# Substitutions in a minibinder against an NTF2-related export protein

The target was an NTF2-related export protein from Chironomidae.

Target sequence: MAANMSEELKERINEAARAADEFIKHIYYDHVDKKKPTLNKLYMDNGLLVYNGNGFNGKDNIAKFIIEMPSTKHDLTTIDAQPILDSSAGKTILIQVSGTVKIAGKRSRAFQQTFVLTADNNAKWKIVTDTFRLQDGICGEIDLN

Starting binder sequence: GYKEVPAKSKEQFERTIRTLEEFLRTHNLSPEARKALEEIIKKLKKLLKNGGLFIFYHREIHH

Folding the sequences together gives this model.
């Protein structure tokens, strides 16, 4: 039962929300769509990307794949976030994003992407796992209520 | 909002777990990378099973 249990839980929820909102709206897709050379710094050294079933391990391998992809333009629809509560030293949050993406200037396609982020000792949030999937047939129609 | 997760979001979450598990089965990872991924999968499975209630920040974005 999370409601009214502790101020610590409320703070963890708010922290996850602020982190997700900032990371998704202002950092991640901006880096990806502009193919910024610092994209690799968003991932943990041992980070994982699974892109439509194709897996990439390591921040440099992930960045190389994304930079070498055709151009992308992401339009976001929803951001859902929550803390992953445990007793470990680091903080962990789960983020689920839905939206549409144009690849190589082609028609918009619906996508879903899920991130697990972590941070230690007030360090910056970095991606531990990233799974991306195109959702055929859902262009422009989103139901996440 | 901090509401119970819609059924569609739970499906996406379950699919994410299966995707990570498939990656473990089909790829050779260093011992350190494998251990880290297994720990993440365990945490995700625990979140899915505990309480049946997720605490969520939800934002709809319109363009």
């Amino acid at each position: 039962m999370a409601a009214n249990m502790s101020e610590e839980l409320k703070e963890r929820i708010n922290e996850a929300a602020r982190a997700a909102d900032e990371f998704i709206k202002h950092i991640y897709y901006d880096h990806v769509d502009k193919k910024k050379p610092t994209l690799n710094k968003l991932y943990m050294d041992n980070g994982l990307l699974v892109y439509n079933g194709n897996g990439f391990n390591g921040k440099d391998n992930i960045a190389k794949f994304i930079i070498e992809m055709p151009s992308t333009k992401h339009d976001l629809t929803t951001i859902d976030a929550q803390p992953i509560l445990d007793s470990s030293a680091g903080k962990t949050i789960l983020i689920q994003v839905s939206g549409t993406v144009k690849i190589a200037g082609k028609r918009s396609r619906a996508f879903q992407q899920t991130f697990v982020l972590t941070a230690d000792n007030n360090a910056k949030w970095k991606i531990v796992t990233d799974t991306f999937r195109l959702q055929d047939g859902i262009c422009g129609e989103i139901d996440l209520n | 909002g901090y509401k119970e997760v819609p059924a569609k979001s739970k499906e996406q979450f379950e699919r994410t777990i299966r995707t990570l598990e498939e990656f473990l089965r089909t790829h050779n990872l260093s011992p350190e990378a494998r251990k880290a991924l297994e720990e993440i999968i365990k945490k995700l499975k625990k979140l899915l099973k505990n309480g049946g209630l997720f605490i969520f920040y939800h934002r709809e974005i319109h363009h």

All structures and outcomes described here were computed from predictions of the binding interface, and none was measured.

Round 1. By the model's reckoning, the p.Pro6Leu + p.Leu20Ser + p.Tyr57Arg variant was a weaker binder than the starting design, which remained the running best. Binder Leu20 had packed against target Thr129 and Thr131, while binder Tyr57 had lain on target Ala17 and Ala81 and hydrogen-bonded to Asp21. Binder Pro6 had no steady partner. The variant could not be placed reliably, but serine and arginine plausibly replaced that packing poorly.

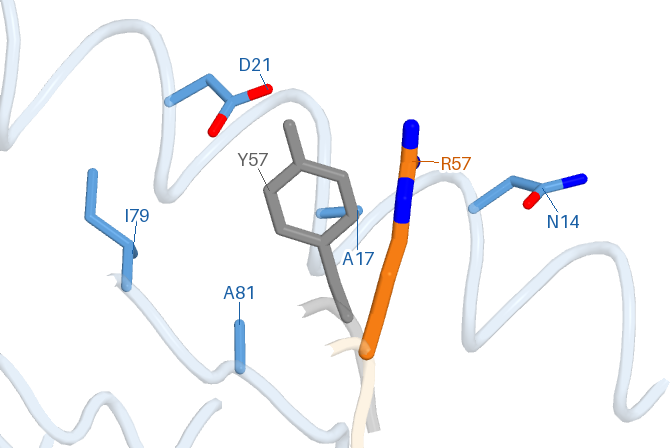
The p.Tyr57Arg site, with the old side chain gray, the new one orange, and target residues including Ala17, Asp21 and Ala81 blue. Throughout, dashed lines are the polar contacts of just the one model drawn; the description keeps to bonds found in a majority of the models.

Round 2. Were p.Glu60Asp adopted, the target was predicted to be held about equally tightly, so the running best stood. Glu60, on the binder's strand, had only grazed target Thr77 and Thr78. The new pose was uncertain, but shortening this acid probably disturbed little.

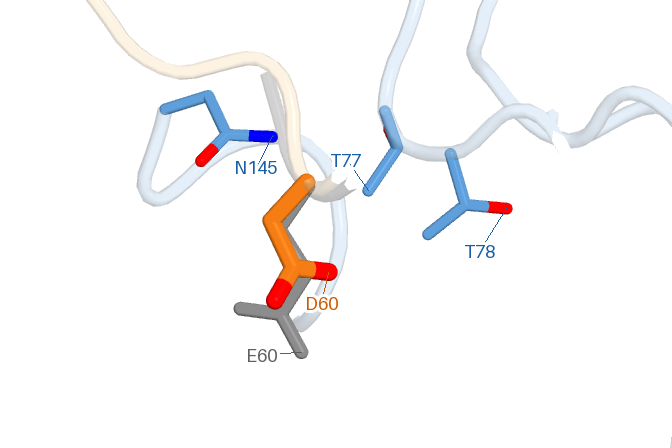
The p.Glu60Asp site with target Thr77, Thr78 and Asn145.

Round 3. Following p.Arg15Gln, the target was expected to be bound about as well as by the running best, which was retained. Arg15, in the binder's first helix, had hydrogen-bonded to target Gln135 while resting against the similarly positive Arg133. Relief from repulsion may have offset lost contact, though no dependable pose showed this.

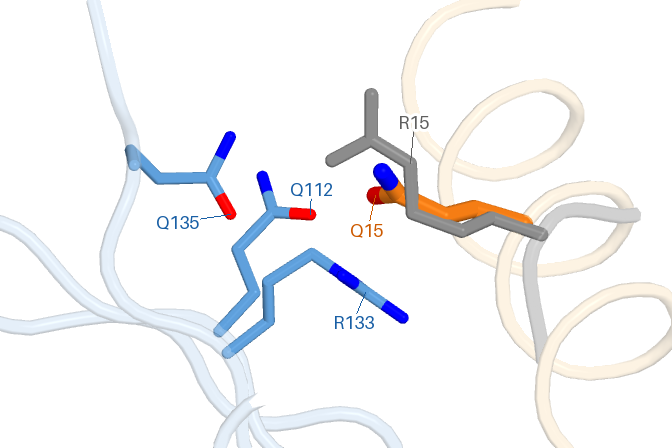
The p.Arg15Gln site with target Gln112, Arg133 and Gln135.

Round 4. The model rated p.Phe54Gln + p.Arg59Tyr about as good a binder as the running best, and it was set aside. Binder loop residue 54 lost its packing on target Gln82. Binder strand residue 59 gave up a salt bridge to target Asp21 and a backbone hydrogen bond to Ile79, but packed on Ala17 and Ile79 and no longer put a positive charge near Lys25. Gains and losses may have cancelled.

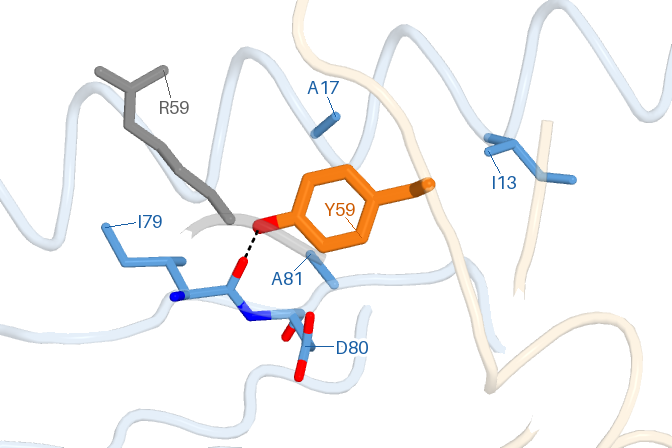
The p.Arg59Tyr site with target Ala17 and Ile79, the old binder overlaid on the new pose.

Round 5. With p.Phe13Trp + p.Phe23Trp + p.Arg59Val in place, the predicted hold on the target was weaker, and the set was dropped. In the binder's first helix, Phe13 had contacted target Leu94, and Phe23 target Leu48 and Gly55. Tryptophan may have been too bulky, and valine could not keep the salt bridge to target Asp21, but the variant's placement was too uncertain to tell.

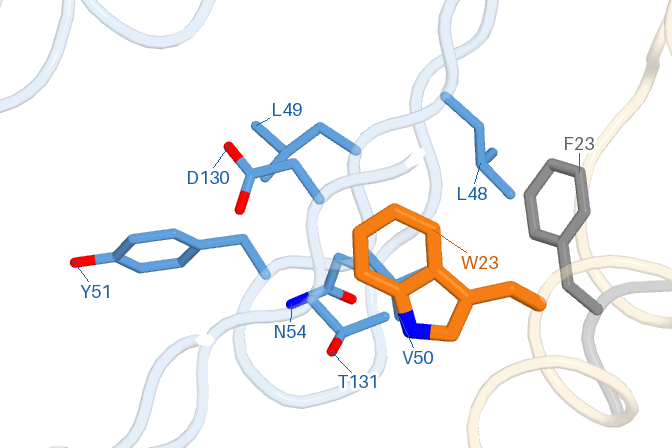
The p.Phe23Trp site with target Leu48, Val50 and Thr131, the variant overlaid on the earlier pose.

Round 6. After p.Ile61Tyr, modelled binding roughly matched the running best, so isoleucine stayed. Both versions of this binder strand residue packed on target Lys25, Leu76, Thr77 and Ile79 and paired with the Thr77 backbone. Tyrosine added a hydrogen bond to target Asp21 without evident benefit, perhaps because such bonds must compete with water.

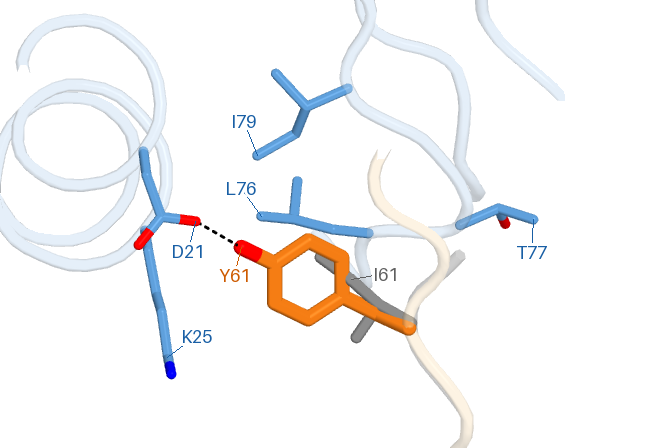
The p.Ile61Tyr site with target Asp21, Lys25, Leu76, Thr77 and Ile79.

Round 7. By the model's estimate, p.Ser9Ala + p.Phe13Tyr + p.Arg59Pro was a weaker binder than the running best, and it was discarded. Binder Ser9 had made a backbone hydrogen bond to target Gln96, and binder Arg59 had paired with the backbone of target Ile79. No trustworthy pose emerged. Proline may have distorted the strand, or the tyrosine hydroxyl may have suited target Leu94 poorly.

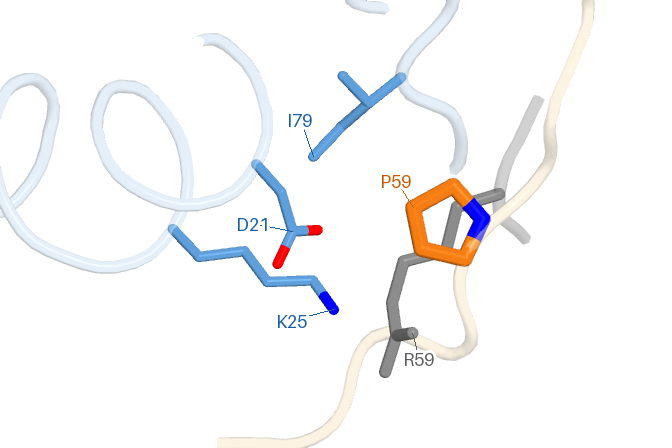
The p.Arg59Pro site with target Asp21, Lys25 and Ile79.

Round 8. Had p.Ser9Ala + p.Lys43Ser + p.Glu60Leu been adopted, the computed grip would have been about equally tight; the running best stood. Binder Ala9 kept the backbone bond to target Gln96, and binder Leu60 remained peripheral. In the binder's second helix, Ser43 lost lysine's packing on target Ile84 and its salt bridge to Asp86, suggesting that neither was essential.

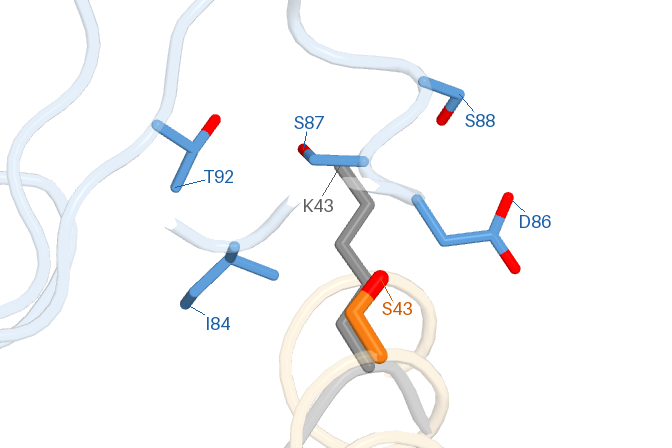
The p.Lys43Ser site with target Ile84 and Asp86.

Round 9. Following p.Leu44Phe + p.Leu47Pro, the target was predicted to be bound worse than by the running best, so both leucines stayed. Binder Leu44 had brushed target Ile84, Leu94 and Val116, and binder Leu47 had rested on target Gln82. The new arrangement was unresolved. Proline, which lacks a backbone amide hydrogen, could have disrupted the second helix, and phenylalanine could have crowded it.

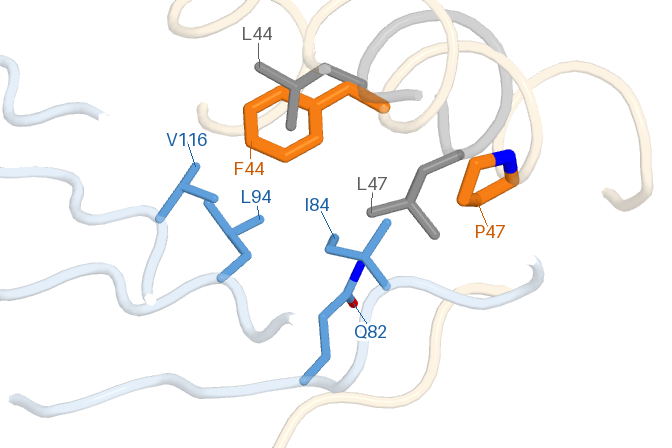
The p.Leu44Phe + p.Leu47Pro sites with target Gln82, Ile84, Leu94 and Val116.

Round 10. By the model's reckoning, p.Thr16Ala + p.Thr19Asp was a far stronger binder than the running best, and replaced it. In the binder's first helix, Ala16 gave up threonine's hydrogen bond to target Thr114 but packed on both Thr114 and Thr131. Binder Asp19 kept contact with target Val50, added Thr131 and formed a salt bridge with Arg133. Charge pairing and a closer fit probably helped, although this round could not separate them.

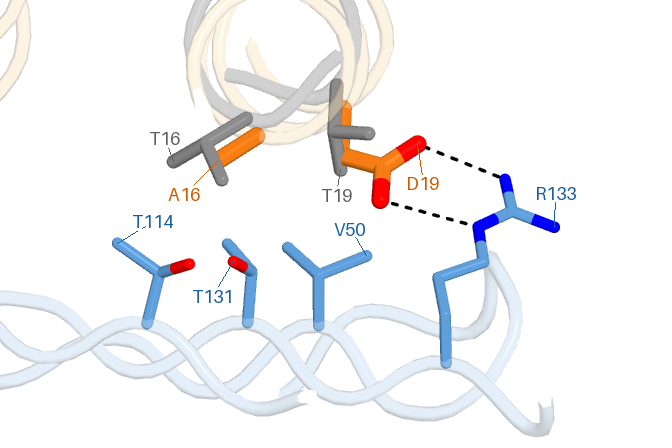
The p.Thr16Ala + p.Thr19Asp sites with target Val50, Thr114, Thr131 and Arg133.

Round 11. With p.Ser9Val, the target was expected to be held more tightly, and the substitution was carried forward. Where serine had made a backbone hydrogen bond to target Gln96, valine packed against it. Binder Phe13 also reached that glutamine, and binder Gly52 gained a backbone hydrogen bond to target Gln82. The added nonpolar bulk may have seated the first helix better.

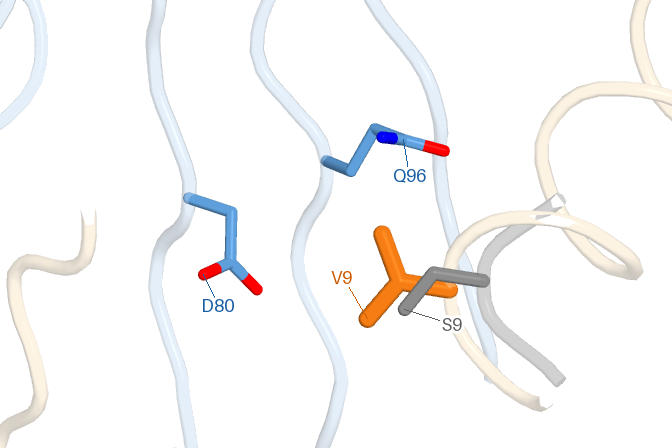
The p.Ser9Val site with target Asp80 and Gln96.

Round 12. After p.Asp19Leu + p.Phe56Lys + p.His58Ile, predicted binding was far worse than for the running best, and the set was rejected. Binder Phe56 and His58 had only skimmed the target strand around Asp80, whereas binder Asp19 had been paired with target Arg133. Without a reliable pose, the lost charge was only the leading suspect.

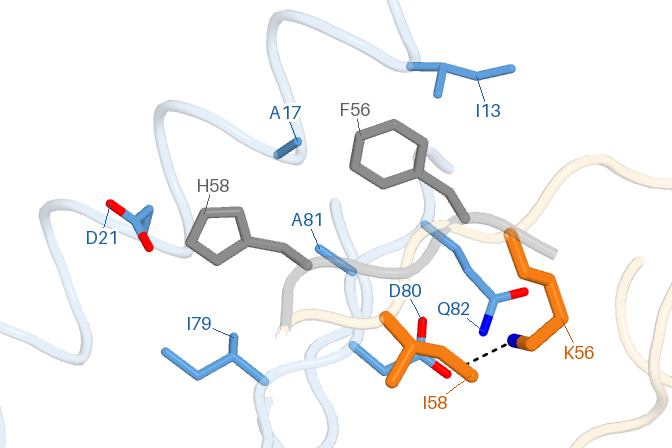
The p.Phe56Lys + p.His58Ile sites with target Ile79, Asp80, Ala81 and Gln82.

Round 13. The model judged p.Asp19Leu alone a far weaker binder than the running best, so aspartate stayed. This isolated one substitution from the previous round. Leucine could in principle pack on target Val50 and Thr131, but could not pair with Arg133. Although the variant's position was uncertain, the result pointed to that salt bridge as a major support.

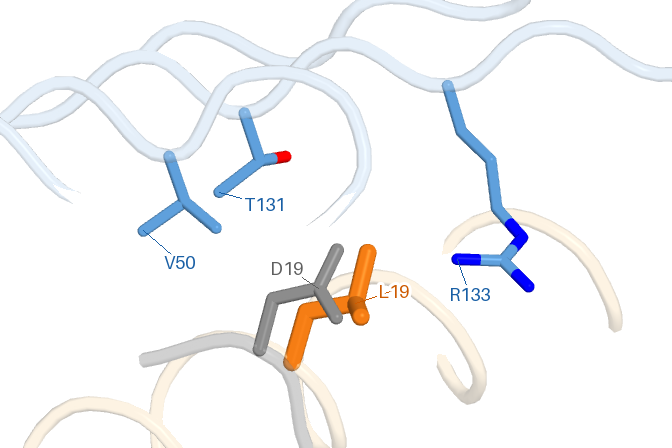
The p.Asp19Leu site with target Val50, Thr131 and Arg133.

Round 14. Were p.Val9Ser + p.Ala16Val + p.Glu60Asn adopted, the target was predicted to be held far more weakly; none was kept. Binder Ser9 scarcely reached target Gln96, binder Val16 touched target Thr114 but lost Thr131, and binder Asn60 stayed marginal. The contacts gained in round 11 vanished, as did that between binder Leu44 and target Val116. Undoing that round probably hurt, and the branched Val16 may also have displaced the helix.

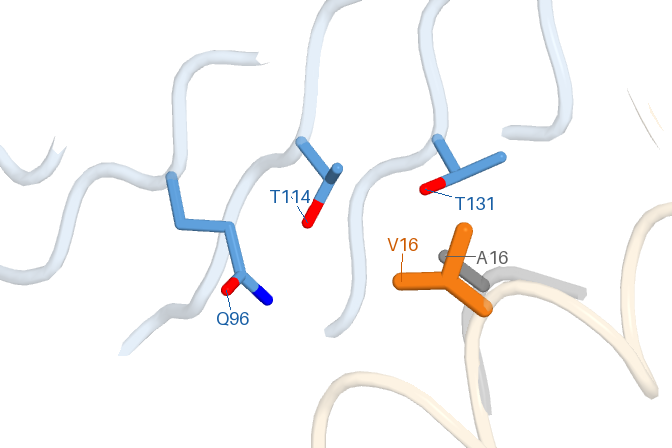
The p.Ala16Val site with target Gln96, Thr114 and Thr131.

Round 15. Following p.Ile40Gln + p.His58Ile + p.Glu60Phe, computed binding fell far below the running best, which was retained. Ile40, in the binder's second helix, had packed on target Val116 and Val128, while the two strand residues had made only glancing contact. A polar glutamine facing those valines was a plausible cause, but no credible pose was available to support it.

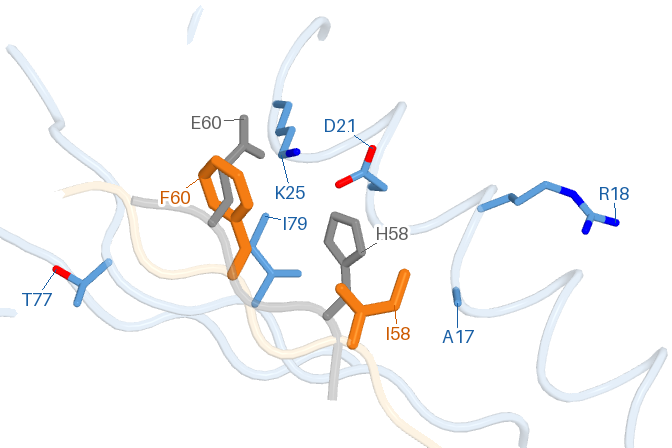
The p.His58Ile + p.Glu60Phe sites with target Asp21, Lys25, Thr77 and Ile79.

Round 16. By the model's estimate, p.Lys3Arg + p.Phe56Met was about as good a binder as the running best, and it was not taken up. Binder loop residue 3 had no lasting contact in either form. Binder Met56 settled on target Gln82, whereas phenylalanine had grazed Asp80 and Ala81, an exchange that apparently mattered little.

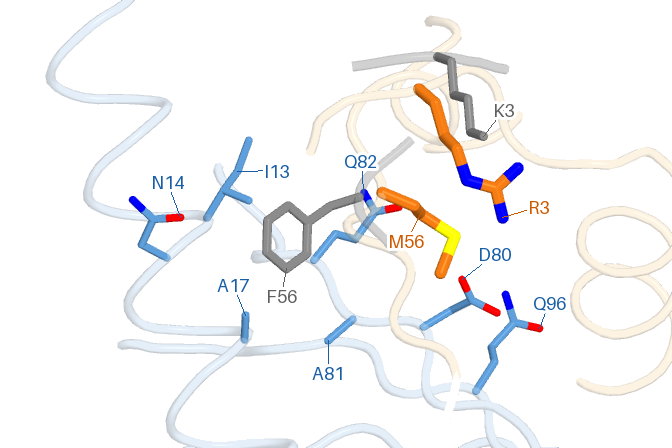
The p.Lys3Arg + p.Phe56Met sites with target Ile13, Asp80, Ala81 and Gln82.

Round 17. With p.Phe13Leu + p.Arg15Gln + p.Ala36Leu, the modelled hold on the target was tighter, and this became the running best. Binder Leu13 kept target Leu94 but lost Gln96. Binder Gln15 lost the bond to target Gln135 but lay against Arg133 without charge repulsion. Binder Leu36 reached target Val128, where alanine had made no steady contact. Elsewhere, binder Gln12, Ala33 and Leu44 gained packing on target Gln96, Asn46 and Leu94 respectively, while binder Gly52 lost its backbone bond. Since p.Arg15Gln alone had earlier been neutral, the leucines were plausible contributors, though neither was isolated.

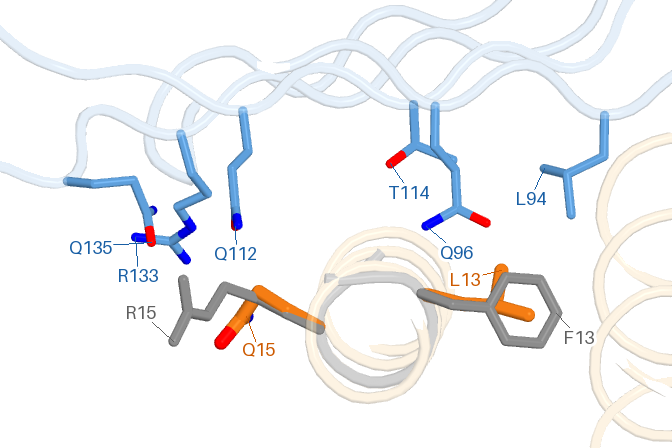
The p.Phe13Leu + p.Arg15Gln sites with target Leu94, Gln96, Arg133 and Gln135.

Round 18. Following p.Ala16Leu + p.Arg59Tyr, the target was expected to be bound far worse than by the running best, and the pair was dropped. Binder Leu16 still touched target Thr114 and Thr131, but binder Gln12 lost its hydrogen bonds to the backbone of target Val97 and Gln113 and traded packing on Gln96 for a hydrogen bond. Binder Tyr59 packed on target Lys25 and Ile79 but forfeited the Asp21 salt bridge. Because Tyr59 had been tolerated in round 4, albeit in another background, bulk at position 16 seemed the likelier cause.

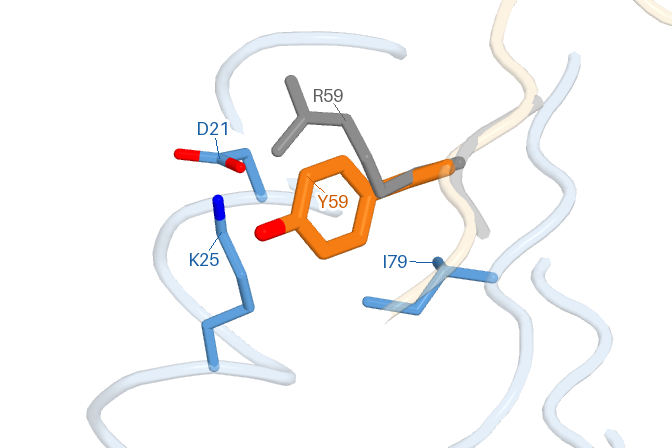
The p.Arg59Tyr site with target Asp21, Lys25 and Ile79.

The best design overall came from round 17. It carried p.Ser9Val + p.Phe13Leu + p.Arg15Gln + p.Thr16Ala + p.Thr19Asp + p.Ala36Leu and was predicted to bind far better than the start, with a confidently modelled interface.

Final binder sequence: GYKEVPAKVKEQLEQAIRDLEEFLRTHNLSPEARKLLEEIIKKLKKLLKNGGLFIFYHREIHH

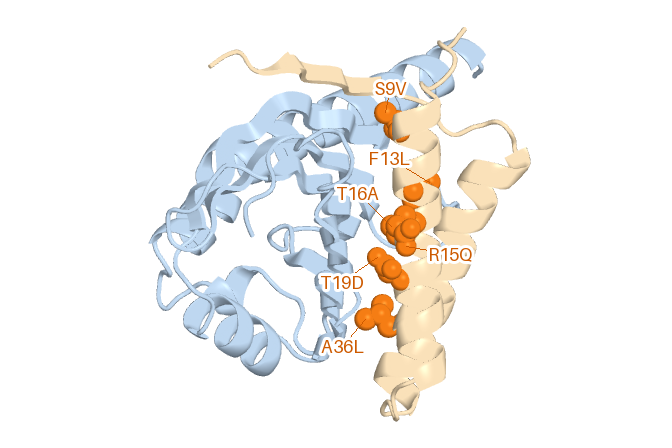
The final complex, with the target pale blue, the binder pale orange and side chains that differ from the start as orange spheres.

The predictions favored a binder whose first helix offered an acid at position 19 to target Arg133 and a small side chain at 16 against target Thr114 and Thr131. They also preferred valine to serine at binder position 9, near target Gln96, while binder Gln12 supplied hydrogen bonds to the target backbone. Hydrophobic binder residues covered much of the target's sheet: Leu13 and Leu44 at target Leu94, Leu20 at target Thr129, Phe23 at target Leu48, and Leu36 and Ile40 at target Val128. The binder's strand paired with target Thr77, Ile79 and Ala81, with binder Tyr57 and Arg59 engaging target Asp21.

The clearest predicted liability was replacing binder Asp19 with a nonpolar leucine. Less certainly, because the substitutions came in groups, the predictions disfavored bulk at binder position 16, polar residues at 20 or 40, arginine at 57, larger aromatics at 13 or 23, and proline within the second helix or the strand.